Side-chain substitutions in a nanobody designed against a ubiquinol-cytochrome c reductase iron-sulfur subunit

The target was the ubiquinol-cytochrome c reductase iron-sulfur subunit from Hyphomicrobiales.

Target sequence: MHNSETDTGHFVQTSATRRDFLYVATGVMATVGTAAAFWPLIVSMRLSADIGAVATVEIDLSSIEAGQRVTIQWRGTPVFITHRTETLIEQARSDDTNPALIDPEPDNARTQRPAWLVVIRVCTHLGCIPLGQQDTDPRGPYGGWFCSCHGSIYDSAGRVRKGPAPRNLDVPPYAFLDELTIRIG

Starting nanobody, numbered sequentially along the chain: QVQLVESGGGLVQAGGSLRLSCAASGFTISTVDSYWYRQAPGKEREWVAAIYYKDGKTRYADSVKGRFTISRDNAKNTVYLQMNSLKPEDTAVYYCNVLIDESPLISYNYWGQGTQVTVSA

Co-folded model of the target and the binder:
């Protein structure tokens, strides 16, 4: 029996081995923790590079049926893509000469193909998000969008019909790559 | 084959006038709405004027109201843009445009090659 009552099993001698293990374990944990702390920075640099390379987005229109409205993100900005019904297209065209247009602009200047309206989903008054994506959303009386912040109303070409918004919803730069694919940006 | 050919552009001093012409072929202008657009260097193309075939109404961008007049001659199959009181900011390539319905759900815009208008100070 080499352990006296003053040198019991709590003896510090075995703790030298525990101390060595703790140093190794601490070093391993510190290394893992340091690597884990830098991982988000590395991923962040990749995301920044990817963001800088992606000034455009390509959208497949084939799943968007007539009457549907979808929202996509482009450069952190919401964009409406609307597959307009024939009724809404005709109403928009017939309203080109309507003296009630606050910011007069023909439907032809706002669309490249009448069936597809592409507009920035940001109210031109103070930057609220217009409602009208779901069939149950308020859309105002012109088949378009309603901004609930201050009551602005847009028609089915995104043209302002009732203020306080002073101008039409913006049309982003975009192009058709084929019949059912657009590139925004 | 649908074709639009603009002409009548050129260099003019501020306060002057020009008349642009858009000769159409392959379709009849009396059956479609007609438009004029312009594109200044480094800027996006912008709408200038429209004439609607059903009622002959006209519409103008605010920047050109009272100075520009769109018209058409159905017998010549030609659309015109009379530009008066020209300003240096009117300097651009001017394009004629029509929208032709190919089917109930498919329409195409047709563009001319453009004609340059330059307004010197």
């Amino acid at each position: 029996m080499h352990n006296s009552e003053t040198d019991t099993g709590h003896f510090v001698q075995t703790s030298a081995t525990r101390r060595d293990f703790l140093y190794v374990a601490t070093g391993v944990m510190a290394t893992v923790g340091t690597a884990a702390a830098f991982w988000p920075l590395i991923v962040s640099m990749r995301l920044s590079a990817d963001i800088g390379a992606v000034a455009t987005v390509e959208i497949d229109l084939s799943s968007i049926e007539a009457g549907q409205r979808v929202t996509i993100q482009w450069r952190g900005t919401p964009v409406f893509i609307t597959h307009r019904t024939e009724t809404l297209i005709e109403q928009a065209r017939s309203d080109d000469t309507n003296p009630a247009l606050i910011d007069p602009e023909p439907d032809n200047a706002r669309t490249q193909r009448p069936a597809w309206l592409v507009v920035i989903r940001v109210c031109t008054h103070l930057g609220c998000i217009p409602l009208g994506q779901q069939d149950t959303d308020p859309r105002g009386p012109y088949g378009g969008w309603f901004c609930s912040c201050h009551g602005s109303i847009y028609d089915s070409a995104g043209r302002v019909r009732k203020g306080p918004a002073p101008r039409n919803l913006d049309v982003p730069p975009y192009a058709f790559l084929d019949e059912l694919t657009i590139r925004i940006g | 084959q649908v074709q639009l050919v603009e002409s009548g552009g050129g260099l003019v001093q501020a306060g002057g006038s020009l008349r642009l012409s858009c000769a159409a072929s392959g379709f009849t202008i009396s059956t479609v709405d007609s438009y004029w657009y312009r594109q200044a260097p480094g800027k996006e193309r912008e709408w200038v004027a429209a004439i609607y075939y059903k009622d002959g109404k006209t519409r103008y961008a605010d920047s050109v109201k009272g100075r520009f007049t769109i018209s058409r001659d159905n017998a010549k199959n030609t659309v015109y843009l009379q530009m008066n009181s020209l300003k240096p900011e009117d300097t651009a390539v001017y394009y004629c445009n029509v929208l032709i319905d190919e089917s109930p759900l498919i329409s195409y815009n047709y563009w001319g090659q453009g004609t340059q208008v330059t307004v010197s100070a």

The structures and binding effects described here are presumably fair estimates from structure prediction, but none was measured.

The first variant was Y35L/N109H. In the starting design, the initial parent, Y35 of CDR1 lay against target P106 and N108, and N109 of CDR3 hydrogen-bonded to the backbone of target Q112. The pair was predicted to diminish binding. The variant could not be placed reliably on the target, and although losing either the aromatic ring or the amide might have been responsible, their effects could not be separated.

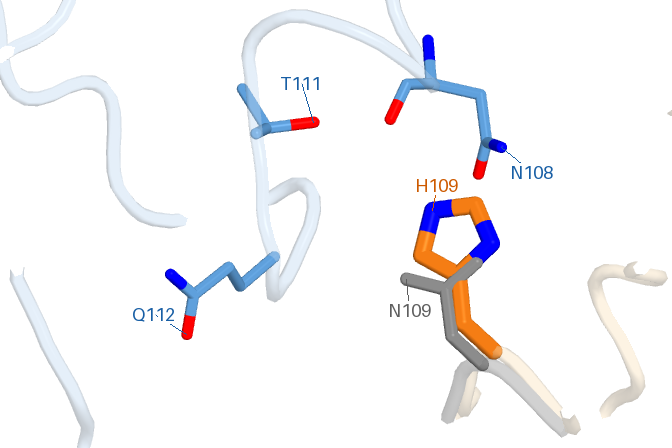
N109H, overlaid on the parent's pose near target N108, T111 and Q112, with the old side chain in gray, the new one in orange and target residues in blue. Throughout, dashed lines are the polar contacts of just the one model drawn; only those that persist from model to model count as bonds in the text.

E102P replaced a CDR3 glutamate that had no persistent contact with the target. This substitution was predicted to diminish binding, and it left the binding position uncertain. No lost contact explained the result. Proline restricts the backbone, so it may have altered the shape of CDR3 in this parent.

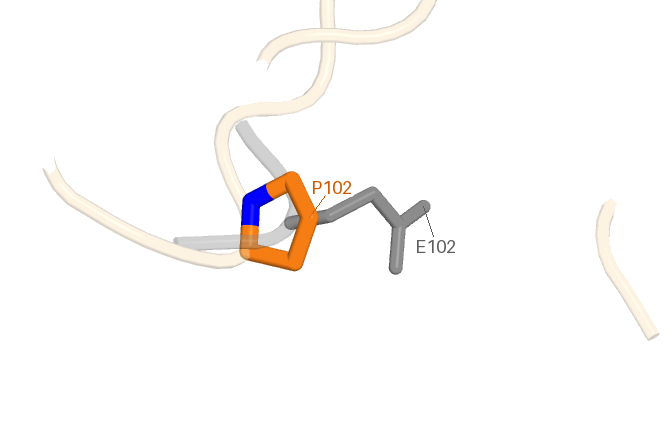
E102P, with no target residue near enough to be drawn.

Y52H/R59W changed two CDR2 residues. Y52 had hydrogen-bonded to target D96 and rested against D96 and T97, while R59 had touched T97 and hydrogen-bonded to its backbone. Together the substitutions were predicted to diminish binding. No dependable pose emerged. Histidine is shorter than tyrosine and tryptophan lacks the flexibility of arginine, so either could have disrupted the hydrogen bonding to this polar patch.

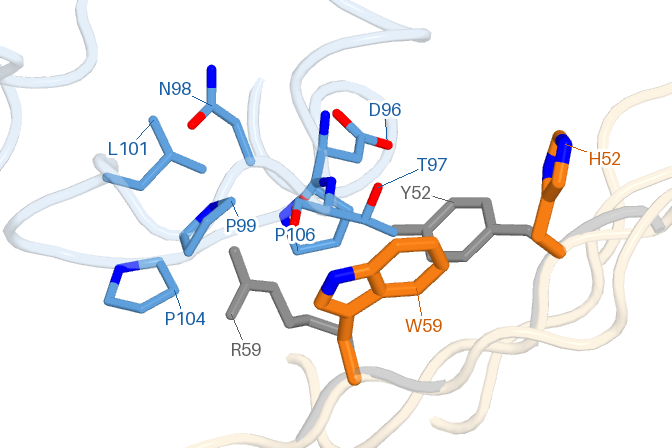
Y52H/R59W, overlaid on the parent's pose among target residues including D96, T97, N98 and P99.

I106T exchanged a CDR3 isoleucine, which made no lasting target contact, for a smaller, polar residue. It was predicted to boost binding greatly, and the variant became the parent. The threonine made no lasting contact either, so the gain had no direct explanation at the interface. Threonine keeps the branched shape of isoleucine with less hydrophobic surface, which may have favored a loop conformation suited to the target.

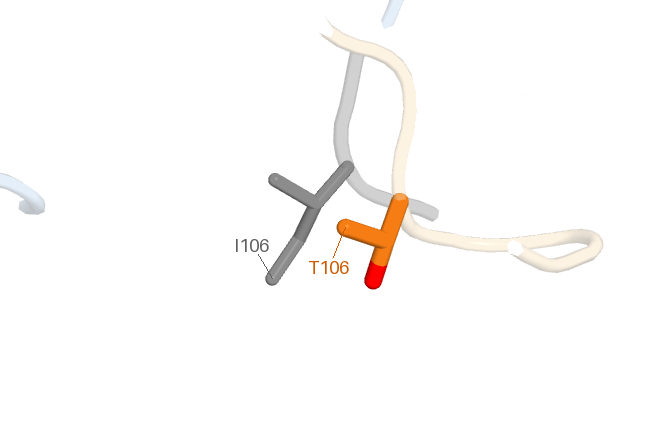
I106T, with no target residue within drawing distance.

In K57Y, an aromatic ring replaced the CDR2 lysine that lay against target T97. Binding was predicted to diminish sharply, and the complex could not be modelled with confidence. The slender, flexible lysine may have fitted beside T97 where a ring could not, and its positive charge may have suited the neighboring target D96.

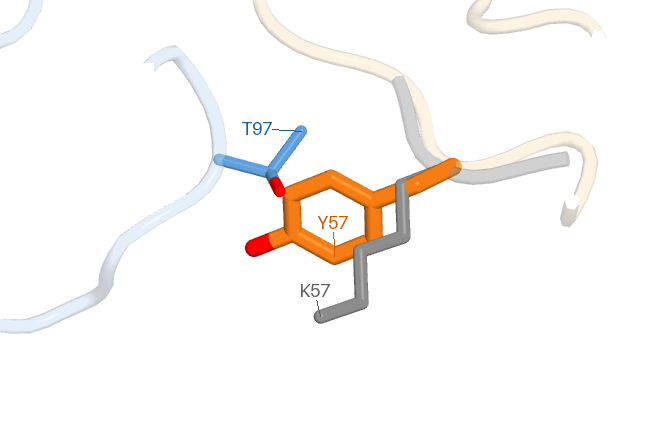
K57Y, overlaid on the parent's pose beside target T97.

L99F enlarged the CDR3 leucine that packed against target P114. The prediction was for greatly diminished binding, with no well-defined pose. Aromatic rings often pack well on proline, but the space here probably accommodated a branched aliphatic side chain better than a larger, flat one.

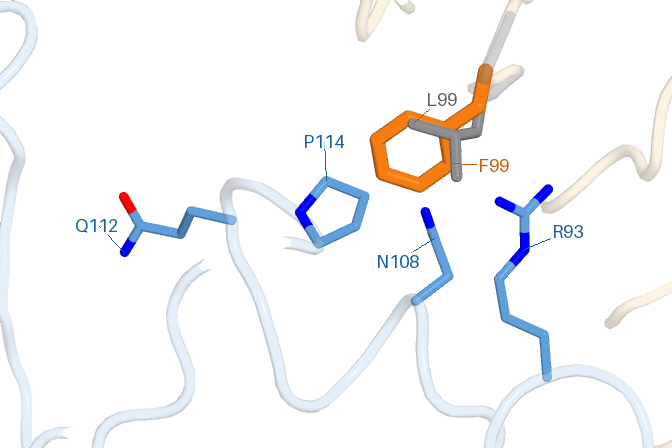
L99F, overlaid on the parent's pose near target R93, N108, Q112 and P114.

R59N shortened the binder side chain that touched target T97 and hydrogen-bonded to its backbone. On its own, this substitution was predicted to diminish binding severely. The nanobody no longer had a reliable position on the target. Asparagine can donate hydrogen bonds but probably could not span the distance. Together with the earlier variant containing R59W, this suggested a need for the long, flexible reach of arginine.

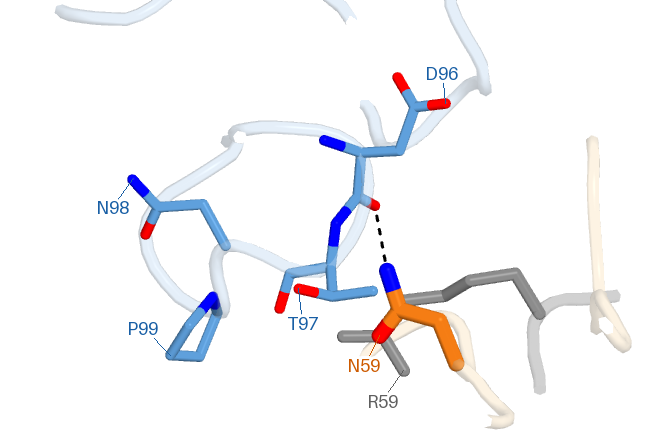
R59N, shown with target D96, T97, N98 and P99.

D55E added one methylene group to a CDR2 aspartate that only grazed target T97. The longer side chain was predicted to diminish binding, and it held no consistent contact with the target. So marginal a contact hardly accounted for the outcome. Aspartate often stabilizes tight turns, and glutamate may have supported the CDR2 turn less well.

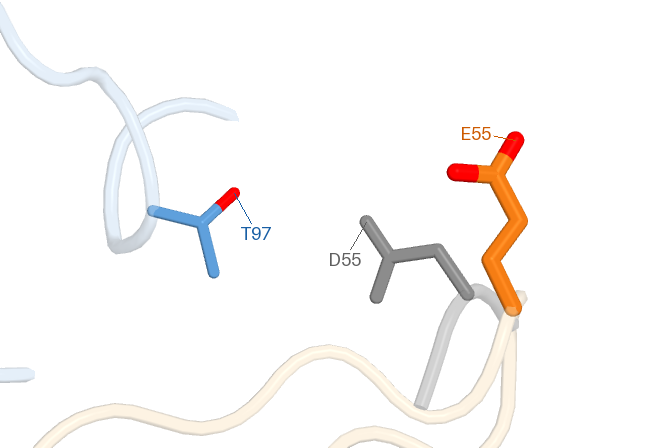
D55E, shown with target T97.

Y35M put a flexible side chain in place of the binder tyrosine lying against target P106 and N108. A large drop in binding was predicted, and the pose became uncertain. Methionine is hydrophobic but has no flat face to lay against a proline. The result agreed with the variant containing Y35L and, this time in isolation, suggested that the tyrosine ring mattered.

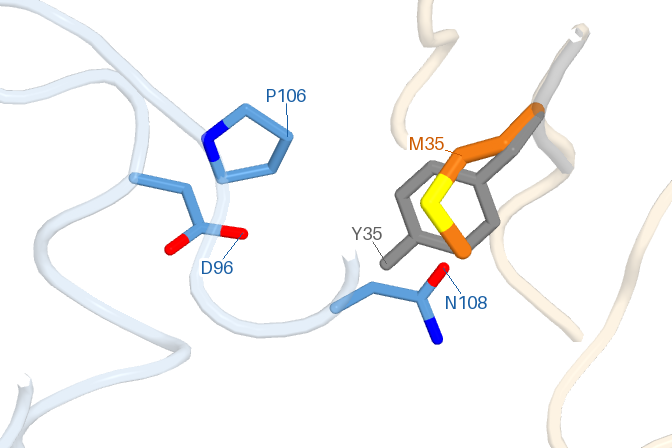
Y35M, overlaid on the parent's pose near target D96, P106 and N108.

Y35H/Y52F kept aromatic rings at both binder positions, where Y35 had contacted target P106 and N108, and Y52 had contacted D96 and T97 with a hydrogen bond to D96. The combination was predicted to diminish binding greatly and gave no trustworthy pose. Histidine offers a smaller, more polar ring, and phenylalanine lacks the hydroxyl that could bond to D96. Either change might have been costly, but aromatic character at both sites was evidently not enough.

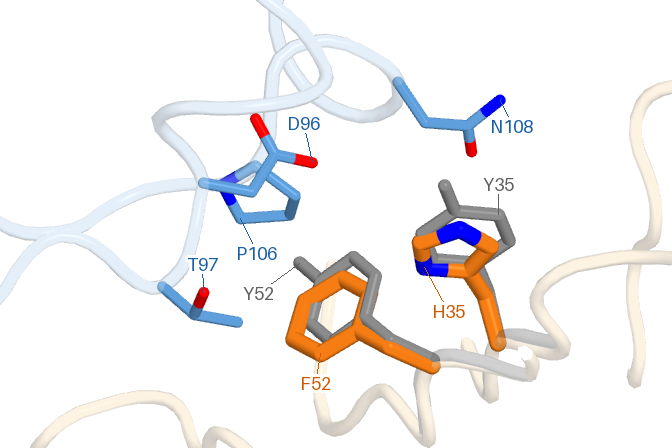
Y35H/Y52F, overlaid on the parent's pose with target D96, T97, P106 and N108.

N109L replaced the CDR3 asparagine that, in the current parent, hydrogen-bonded to both target N108 and the backbone of target Q112. It was predicted to diminish binding markedly, and no convincing complex was obtained. Leucine is close to asparagine in size, but its side chain cannot form hydrogen bonds, so the loss of the polar amide was the likely cause.

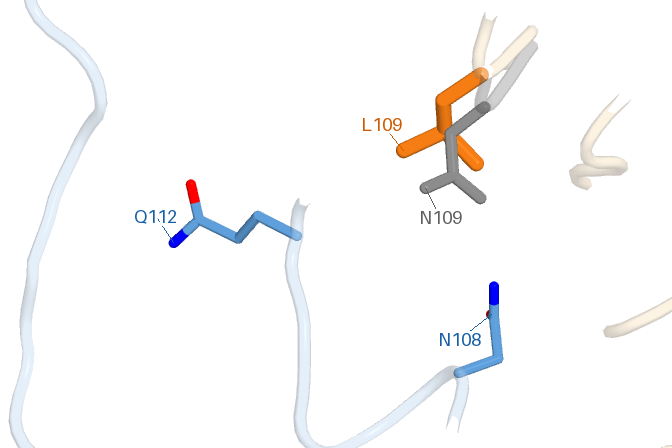
N109L, overlaid on the parent's pose near target N108 and Q112.

Y108D placed a small acidic residue at a CDR3 position where tyrosine had no regular target contact. The substitution was predicted to boost binding and was carried forward alongside I106T. The aspartate also lacked a regular contact in this variant, leaving the gain unexplained by direct interactions. Longer-range attraction to basic target residues such as R113 was one possibility.

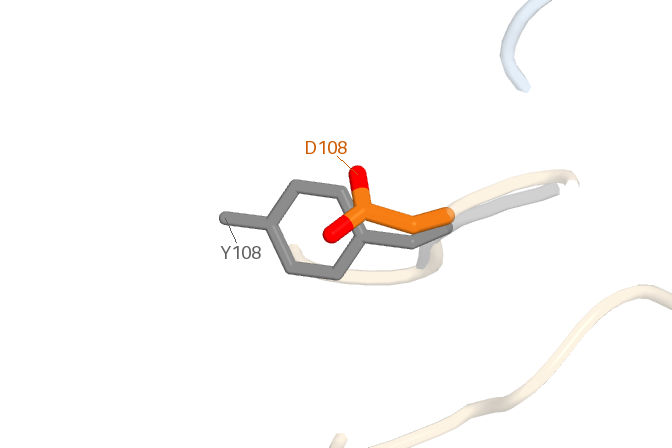
Y108D, with no target residue close enough to appear.

E102P/P104L removed one proline from CDR3 and introduced another two positions earlier. Binder E102 had no stable target contact, whereas binder P104 lay against target E86. Binding was predicted to be boosted, and this variant became the parent.

P102 remained without a stable contact and L104 only brushed E86, but the interface changed elsewhere. Target R93 exchanged its salt bridge with binder D101 for one with D33 of CDR1, binder D108 gained a salt bridge to target R113, and binder S107 lost its contact with target P114. Moving the proline probably reshaped the loop. E102P alone had been predicted to diminish binding in the starting design, so its effect may have depended on context, but neither substitution could be credited individually.

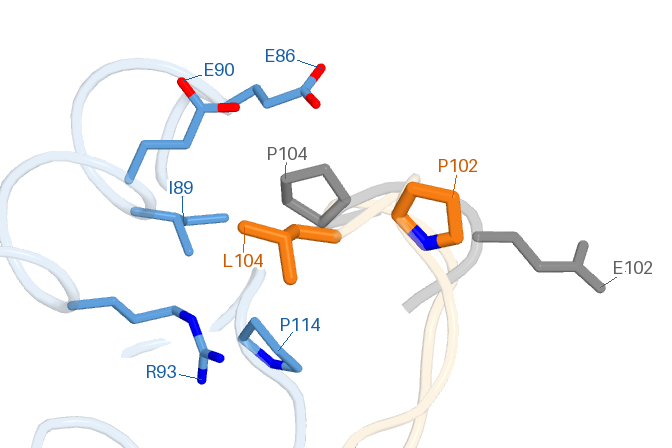
E102P/P104L, shown with target E86, I89, E90, R93 and P114.

L104I/N109K altered the binder leucine that brushed target E86 and the asparagine that hydrogen-bonded to target N108 and the Q112 backbone. The two substitutions were predicted to diminish binding. I104 packed against target E86 and I89, while K109 touched target N108 and Q112 and hydrogen-bonded to the backbones of N108 and T111. These new contacts thus brought no net benefit. Losing the bond to Q112 may have contributed, in keeping with the other variants at binder position 109, although an effect of isoleucine could not be excluded.

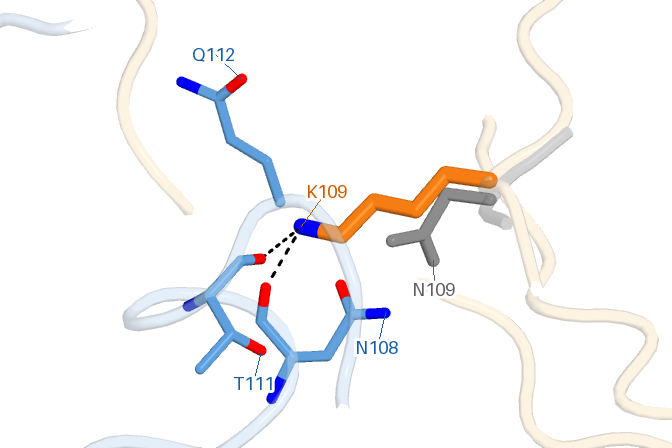
N109K, shown with target N108, T111 and Q112.

K57P/L105W changed the CDR2 lysine lying against target T97 and a CDR3 leucine that packed against target E86 and A115. This pair was predicted to diminish binding, and the parent was retained. P57 still touched T97. W105 kept the contact with A115 but reached target A66 and H83 in place of E86, against which binder L104 now packed. The salt bridge from binder D108 to target R113 disappeared. The bulky tryptophan may have displaced CDR3, or proline, like tyrosine before it, may have been a poor substitute for the flexible, charged lysine.

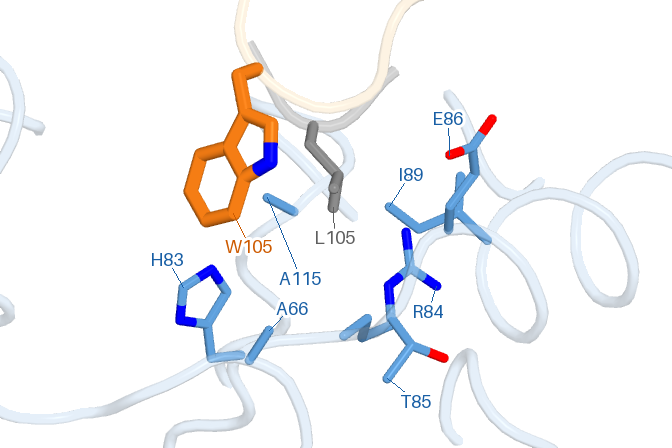
L105W, shown with target residues including A66, H83, E86 and A115.

The best design overall was therefore E102P/P104L/I106T/Y108D, with all of its substitutions in CDR3. It had a confidently modelled interface and was predicted to bind far better than the starting nanobody.

Final sequence: QVQLVESGGGLVQAGGSLRLSCAASGFTISTVDSYWYRQAPGKEREWVAAIYYKDGKTRYADSVKGRFTISRDNAKNTVYLQMNSLKPEDTAVYYCNVLIDPSLLTSDNYWGQGTQVTVSA

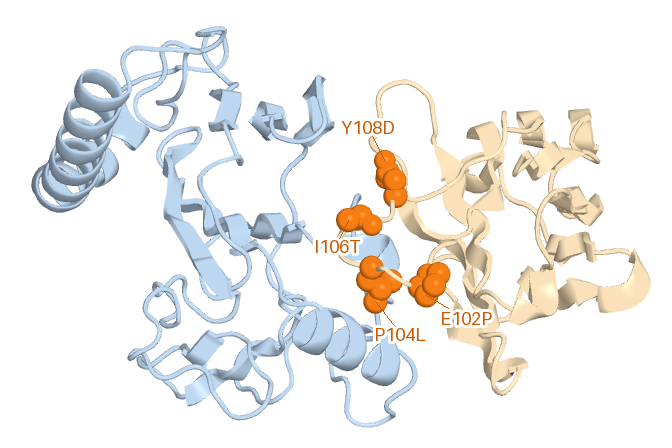
The whole final complex, with the target in pale blue, the binder in pale orange and side chains that differ from the start as orange spheres.

Taken together, the predictions favored a binder that met the target's prolines with closely fitting side chains and its polar groups with well-placed hydrogen bonds. They favored tyrosine at binder position 35 against target P106 and N108, leucine at 99 against target P114, and the small amide of N109 for target N108 and the Q112 backbone. Around target D96 and T97, they favored the long basic side chains of K57 and R59, the short D55 and, on evidence from paired substitutions only, the hydroxyl-bearing ring of Y52. Acidic D33 and D108 paired with target R93 and R113, and L105 covered target E86 and A115. The framework also contributed, although its residues were never varied: Y37 hydrogen-bonded to target N108 and the A109 backbone, W47 lay against target P106 and A109, and E44 touched target P173.

The predictions disfavored added bulk at binder positions 57 and 99, a shorter side chain at 59, a non-aromatic residue at 35 and a hydrophobic one at 109. They instead favored preserving these contacts and adjusting the CDR3 residues around them, with threonine at 106, aspartate at 108, and proline at 102 accompanied by leucine at 104.